Q: The target is a DUF3291 domain-containing protein, or possibly one domain of it: MPTLPWTTVNAPAPDSRAFVMASRFEVRSFRDVPRFFLRSLAAWKQVKTAPGAYGATLVAQPLKRTFWTLSAWEDKRALYTYAKTEPHRSIMTGLRSTTSGSVFTFWELPASQLPLDWADARRRLAEQEHADATGERGPSGTGPGTA

The starting design is a 74-residue minibinder: DDDDDEDAIIFVAIIFRIAFLQFVDYIERNGDDDDDDDDEDFLKRARSSPKGRRYLEFIELSMELLMRLIRRLR

This is the structural model for those sequences.
């Protein structure tokens, strides 16, 4: 399972808090998987220079047409600025037609607990998916790439 | 230098995309239309033949190589 392991972009100060986003994307067709993956690498590269980014990781499951992301930021503004900055803005717009489903969830924690654990992130994404299906819309609603 | 790494990424990305699309064509040509259209059956079909398994190995190696190259980029 191809994985970009957690990459620290900026080491946070010891007492800092982190704002975190986890996401899962499902691609509609196997034929769109290569393009989705390659564009997701470009978005990951952008994180490396994004102001306020603490770190990120990406997991690809191409044979399940599924992609997982996890990123940590100094605050919500840093994440949303990244999401609205090129190339991420254009990447998400261009990939929207290839995406059959997506789930986003957000939380905060002390930055000393980075890097994040995928087991916890996957659990939170599953809880958010269930909440979305039942019509409950908690603080983990629409992600920054759906603007 | 980052420019050289970017050129390598582009080259491997092209090869990966071609190989992945050839793999999809191979599985769809050798798939039976009586399948449920379940994408989980796609994975099972890919693993059921030696040629399908060879495609999978190449695709996974290509993706891992791309990920290593993009990590070095700075």
């Amino acid at each position: 399972m191809p994985t970009l392991p957690w990459t620290t972009v900026n080491a946070p100060a010891p007492d800092s808090r982190a704002f975190v986003m986890a996401s899962r994307f499902e691609v509609r067709s196997f034929r769109d998987v290569p393009r989705f993956f390659l564009r997701s690498l470009a978005a990951w590269k952008q994180v490396k220079t994004a102001p306020g980014a603490y770190g990120a990781t990406l997991v690809a499951q191409p044979l399940k047409r599924t992609f997982w992301t996890l990123s940590a930021w100094e605050d919500k503004r840093a994440l949303y600025t990244y999401a609205k900055t090129e190339p991420h803005r254009s990447i998400m717009t261009g990939l929207r037609s290839t995406t059959s489903g997506s789930v986003f969830t957000f939380w905060e924690l002390p930055a000393s607990q980075l890097p994040l654990d995928w087991a916890d992130a996957r659990r939170r994404l599953a809880e958010q998916e269930h909440a979305d299906a039942t019509g409950e819309r908690g603080p983990s609603g629409t992600g920054p790439g759906t603007a | 230098d980052d420019d050289d790494d970017e050129d390598a990424i582009i080259f491997v990305a092209i090869i990966f995309r071609i190989a992945f699309l050839q793999f999809v064509d191979y599985i769809e040509r050798n798939g039976d239309d009586d399948d449920d259209d379940d994408d989980e059956d796609f994975l099972k079909r890919a693993r059921s033949s030696p040629k399908g398994r060879r495609y999978l190995e190449f695709i996974e190696l290509s993706m891992e190589l791309l990920m290593r190259l993009i990590r070095r980029l700075r």

Where do they meet?

A: The site includes a helical stretch of the target from Phe30 to Lys48, its N-terminal loop, and the segment around Pro62 and Leu63. It mixes hydrophobic side chains with positive ones such as Arg31, Lys45 and Arg65. The binder faces it with three helices. All structures and outcomes here are computed, not measured, with each effect drawn from a comparison of predicted interfaces.

Q: Each variant is compared with the parent sequence, the best design up to that point. What does Asp39Tyr do? This aspartate in the binder's second helix forms a salt bridge with the target's Arg65.

A: The variant ranks lower. Tyrosine lies against the target's Phe30 and Lys64, but the salt bridge is gone, and the new contacts apparently cannot make up for it.

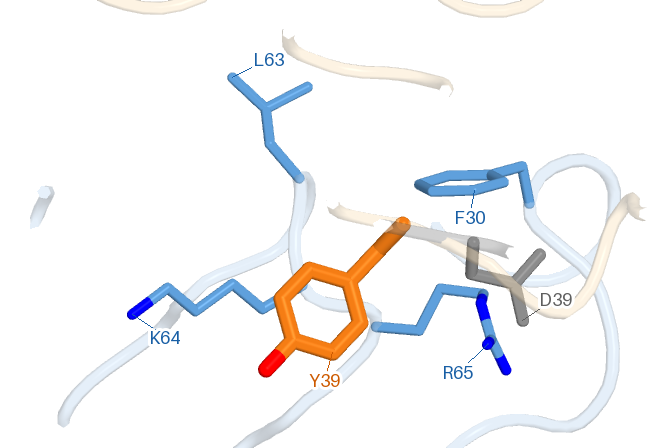
Asp39Tyr beside the target's Phe30, Lys64 and Arg65, with the old side chain in gray, the new one in orange and target residues in blue. These views use one predicted model apiece and draw its polar contacts as dashes; the description keeps to bonds found in a majority of the models.

Q: What about Arg17Tyr, in the first helix, where arginine rests against the target's Pro34?

A: It ranks lower. Tyrosine reaches the target's Arg35 and Leu38 as well as Pro34, while the binder's Ile70 loses touch with the target's Lys45. The ring may shift how the binder sits, though the contacts give no clear cause.

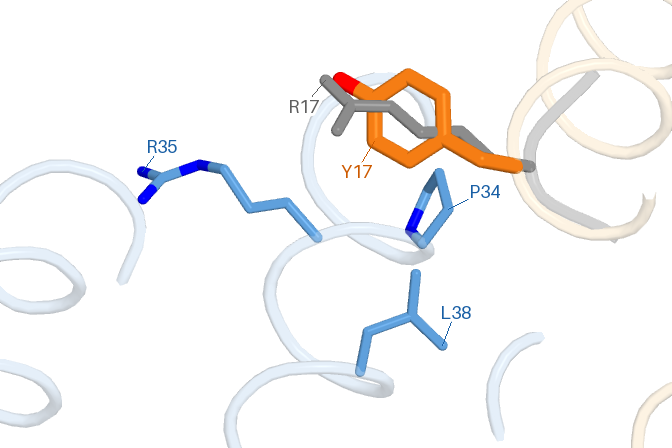
Arg17Tyr with the target's Pro34, Arg35 and Leu38.

Q: Asp35Thr changes a binder loop residue that has no lasting contact with the target. What happens?

A: This variant ranks higher and becomes the parent sequence. Threonine also stays clear of the target, but the binder's Leu66 now meets the target's Phe37. Removing a charge from a very acidic loop might help indirectly.

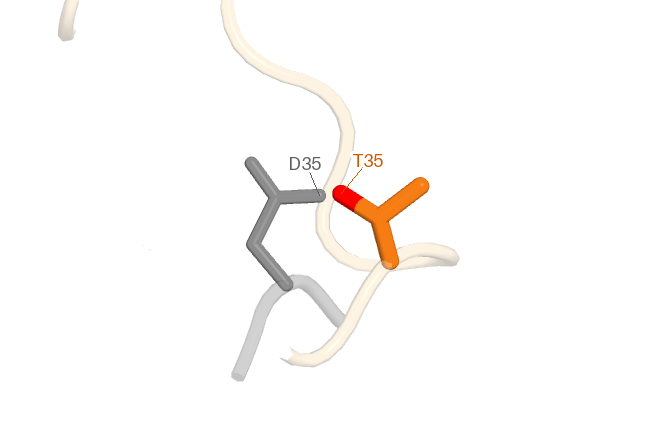
Asp35Thr, with no target residue near enough to show.

Q: In the third helix, Met63 sits against the target's Pro2, Phe37 and Pro62. How does Met63Ile fare?

A: It falls below the parent sequence. Isoleucine keeps those partners, but contacts shift elsewhere: among other changes, the binder's Phe23 leaves the target's Leu63, and its Ile70 loses a backbone hydrogen bond to the target's Lys48. Flexible methionine probably fits this spot better than a branched side chain.

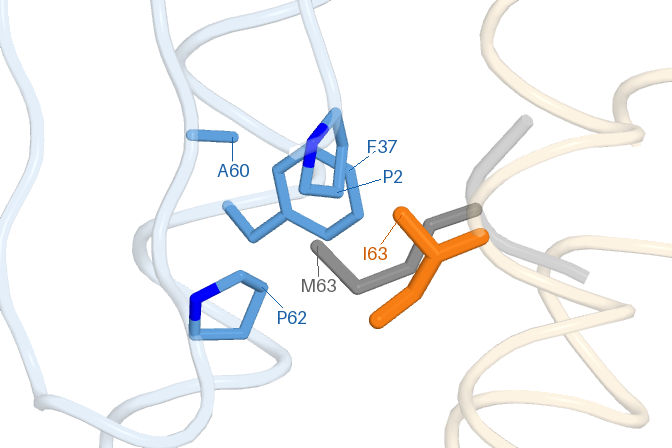
Met63Ile among the target's Pro2, Phe37 and Pro62.

Q: And Leu21Asp? That leucine in the first helix leans on the target's Arg31.

A: The variant ranks far lower. Aspartate only grazes the target's Arg31 and Pro34 and forms no salt bridge. A likely cost is an unpaired negative charge near a hydrophobic surface, and close to the binder's own Asp25.

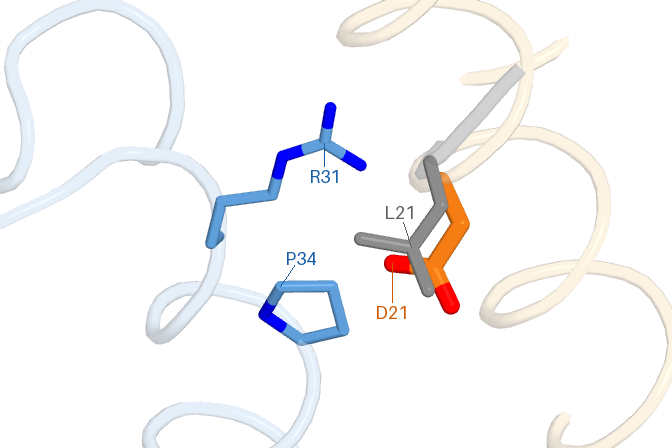
Leu21Asp next to the target's Arg31 and Pro34.

Q: Glu60, in the third helix, just brushes the target's Met1 and Pro2. What comes of Glu60Asn?

A: The ranking is essentially unchanged, so the parent sequence stays. Asparagine makes only faint contact with the target's Pro2, which suggests that the glutamate's charge contributes little.

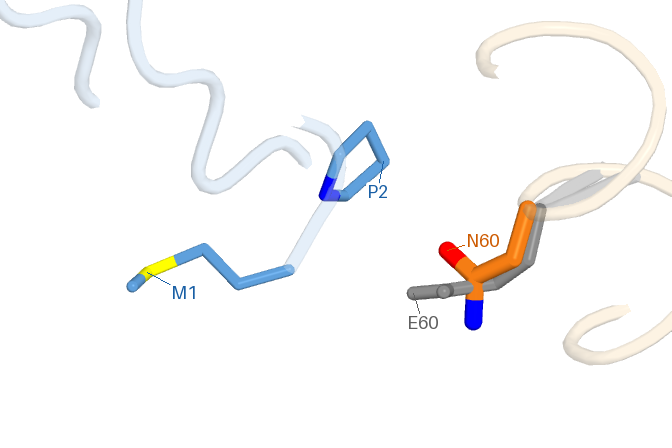
Glu60Asn near the target's Met1 and Pro2.

Q: What does Leu21Asn do at the leucine beside the target's Arg31?

A: It ranks about level with the parent sequence and is not kept. Like aspartate, asparagine only skims the target's Arg31 and Pro34. The two are similar in size and shape, so the aspartate's penalty probably comes from its charge more than from losing leucine.

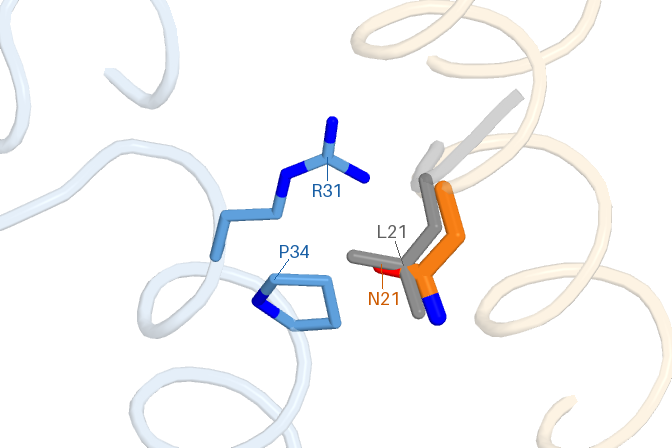
Leu21Asn with the target's Arg31 and Pro34.

Q: Phe16, in the first helix, nestles against the target's Pro34, Phe37 and Leu38. What is the result of Phe16Leu?

A: A far lower ranking. The prediction cannot place the binder reliably, so there are no new contacts to describe. Leucine is hydrophobic too, which suggests that this patch needs the size or flat shape of the ring.

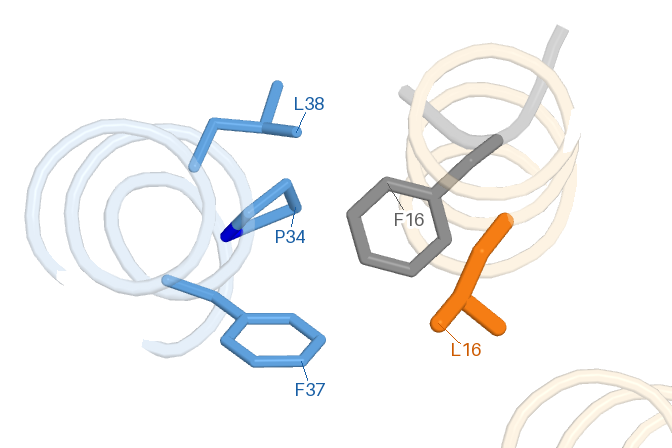
Phe16Leu and the target's Pro34, Phe37 and Leu38.

Q: How about Glu60Tyr, at the glutamate that lightly touches the target's Met1 and Pro2?

A: It ranks higher, and Tyr60 joins Thr35 in the parent sequence. The tyrosine settles against the target's Pro2 and Pro62. Aromatic rings stack well on prolines, and since asparagine changes little here, the gain likely comes from the ring and not from removing the charge.

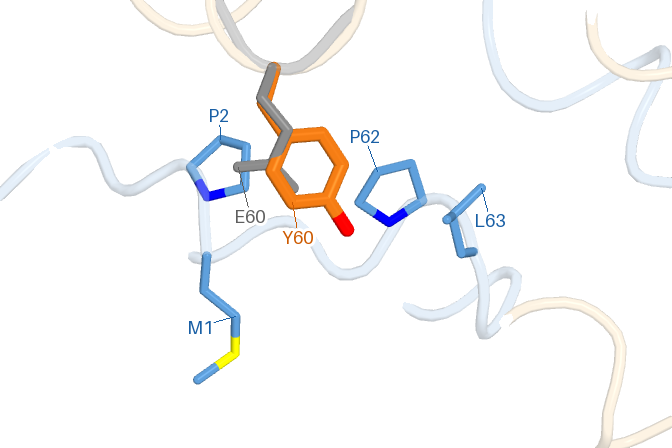
Glu60Tyr with the target's Met1, Pro2, Pro62 and Leu63.

Q: Phe20, in the first helix, contacts the target's Val33, Pro34 and Pro62. What does Phe20Met do?

A: That one ranks lower. Methionine holds on to the target's Val33 and Pro34 but loses Pro62. The ring seems to bridge the target's helix and the Pro62 segment in a way that a slimmer chain does not.

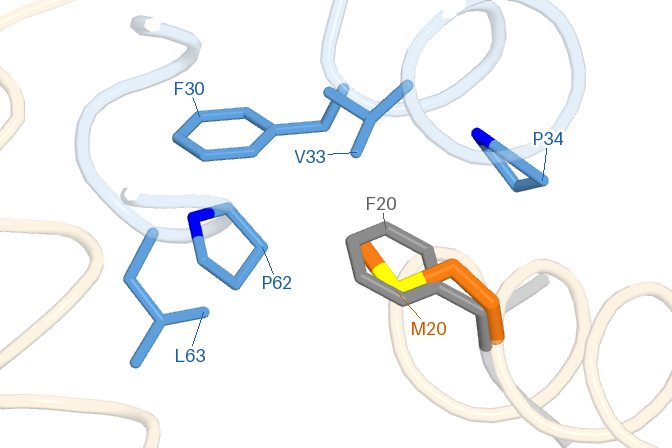
Phe20Met among the target's Val33, Pro34 and Pro62.

Q: And Phe20Val, replacing the same ring between the target's Val33, Pro34 and Pro62?

A: It lands far below the parent sequence. Valine reaches only the target's Pro34, and the binder's Phe23 and Phe42 both lose the target's Leu63, although its Tyr60 gains that contact. Taken with methionine, this suggests that the cost grows as the side chain shrinks.

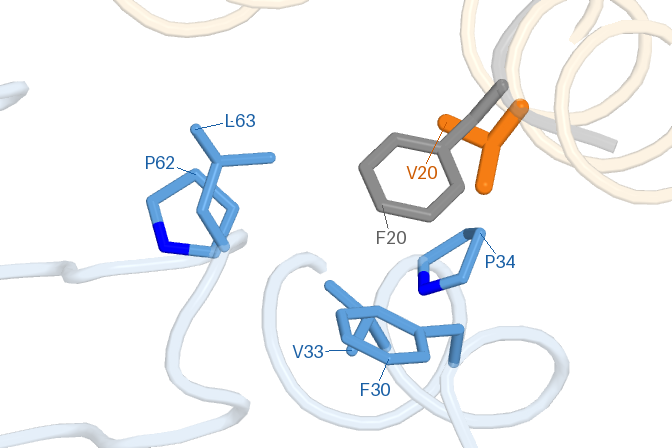
Phe20Val with the target's Val33, Pro34, Pro62 and Leu63.

Q: Glu28, in the first helix, makes a salt bridge with the target's Arg31. What happens with Glu28Asn?

A: The ranking hardly moves, and the mutation is not carried forward. Asparagine gives up the bridge and is left at the fringe of the target's Arg31. The binder's Asp25 also pairs with that arginine, which may make Glu28 dispensable.

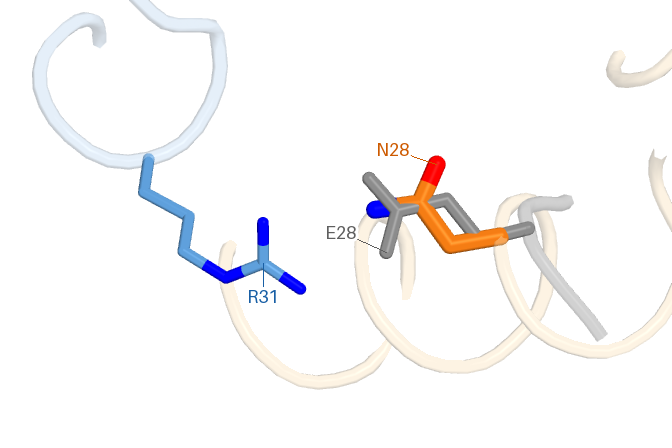
Glu28Asn beside the target's Arg31.

Q: What does Phe16Ile do to the position facing the target's Pro34, Phe37 and Leu38?

A: The variant ranks far lower. Isoleucine retains only a glancing contact with the target's Phe37. The binder's Leu66 and Met67 pick up the target's Leu41, but evidently that does not compensate. As with leucine, a smaller aliphatic side chain seems unable to cover this patch.

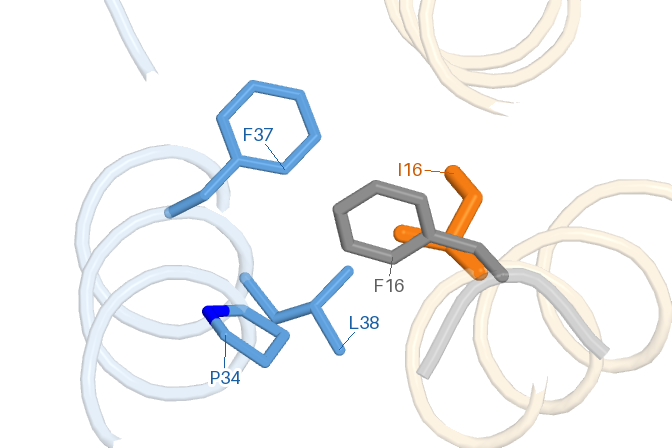
Phe16Ile with the target's Pro34, Phe37 and Leu38.

Q: Ile14 is in the first helix and does not consistently touch the target. How does Ile14Arg compare?

A: It ranks higher, so the parent sequence now carries Arg14, Thr35 and Tyr60. Arginine does not engage the target either, and the contacts leave the gain unexplained. A charged, helix-friendly residue may simply suit this spot on an acidic binder.

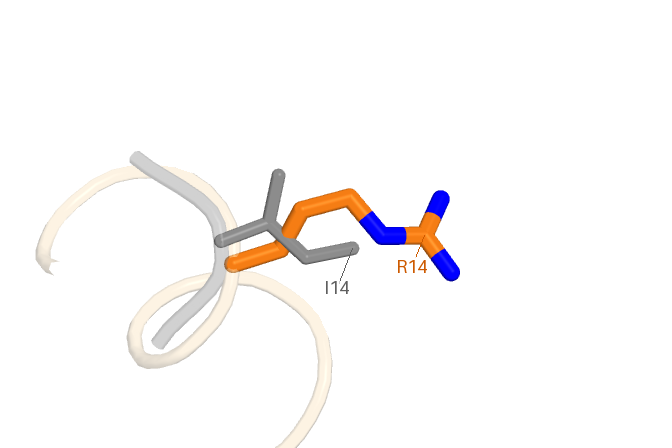
Ile14Arg, with no target residue within drawing range.

Q: What about Phe20Met in this parent sequence, where the ring still meets the target's Val33, Pro34 and Pro62?

A: Once more it ranks lower. Methionine again misses the target's Pro62, and a new contact between the binder's Tyr60 and the target's Leu63 does not rescue it. The repeat supports the idea that the ring's reach matters.

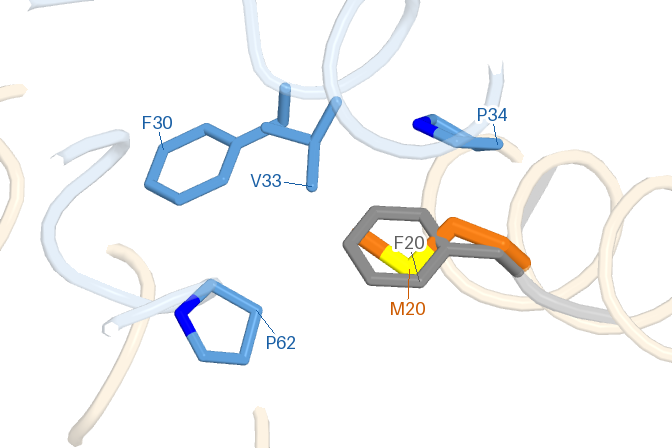
Phe20Met with the target's Phe30, Val33, Pro34 and Pro62.

Q: Ile70, in the third helix, touches the target's Leu4, Trp44 and Lys45 and makes a backbone hydrogen bond to its Lys48. What does Ile70Phe do?

A: The two rank about the same, so isoleucine stays. Phenylalanine trades the target's Leu4 and Trp44 for Leu41, keeping Lys45 and the hydrogen bond. It looks like an even exchange of hydrophobic contacts.

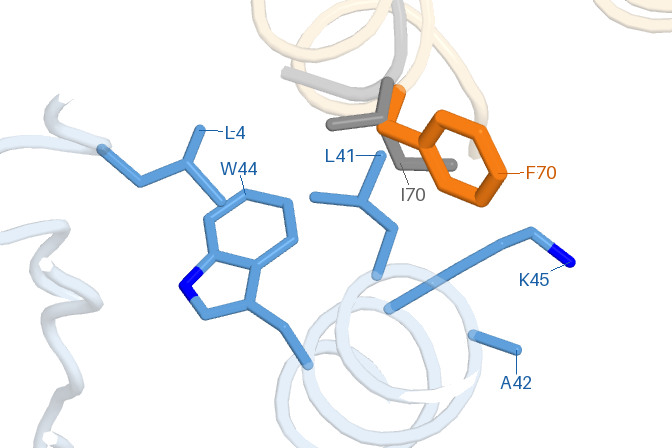
Ile70Phe among the target's Leu4, Leu41, Trp44 and Lys45.

Q: And Lys44Arg, at a residue in the second helix with no persistent target contact?

A: It makes no real difference to the ranking and is not kept. Arginine preserves the charge and also stays off the target, so little change is to be expected.

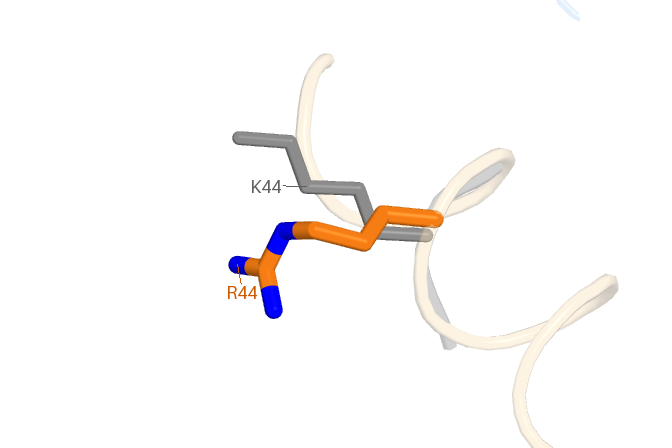
Lys44Arg, with no target residue close enough to appear.

Q: Which design is best overall?

A: The one with Ile14Arg/Asp35Thr/Glu60Tyr, which ranks far higher than the start and has a confidently predicted interface. Of the mutated residues, only Tyr60 contacts the target, at Pro62 in this model. The sequence is: DDDDDEDAIIFVARIFRIAFLQFVDYIERNGDDDTDDDDEDFLKRARSSPKGRRYLEFIYLSMELLMRLIRRLR

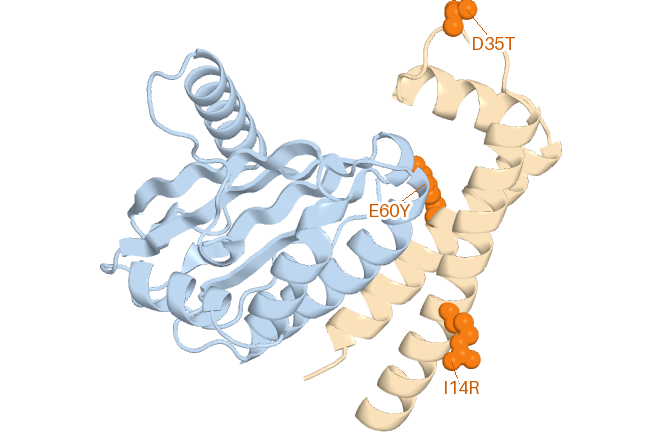
The final complex, with the target in pale blue, the binder in pale orange and the side chains that differ from the start as orange spheres.

Q: What does this target want from a binder?

A: The predictions favor phenylalanine at binder positions 16 and 20, the first covering the target's Pro34, Phe37 and Leu38 and the second spanning its Val33, Pro34 and Pro62. They also favor tyrosine at 60 and a flexible methionine at 63, both by the target's Pro62, an aspartate at 39 paired with its Arg65, and arginine over tyrosine at 17. Binder Met67, Ile70 and Arg71 extend the modelled interface toward the target's N-terminus and Trp44, with position 70 accepting either isoleucine or phenylalanine. Away from the interface, Arg14 and Thr35 are preferred, for uncertain reasons.

The changes to avoid, by these predictions, are smaller aliphatic side chains at binder positions 16 and 20, isoleucine at 63, and trading the salt bridge at 39 for a ring. Positions 21 and 28 tolerate neutral asparagine, but aspartate at 21 is strongly disfavored, even with the target's Arg31 close by.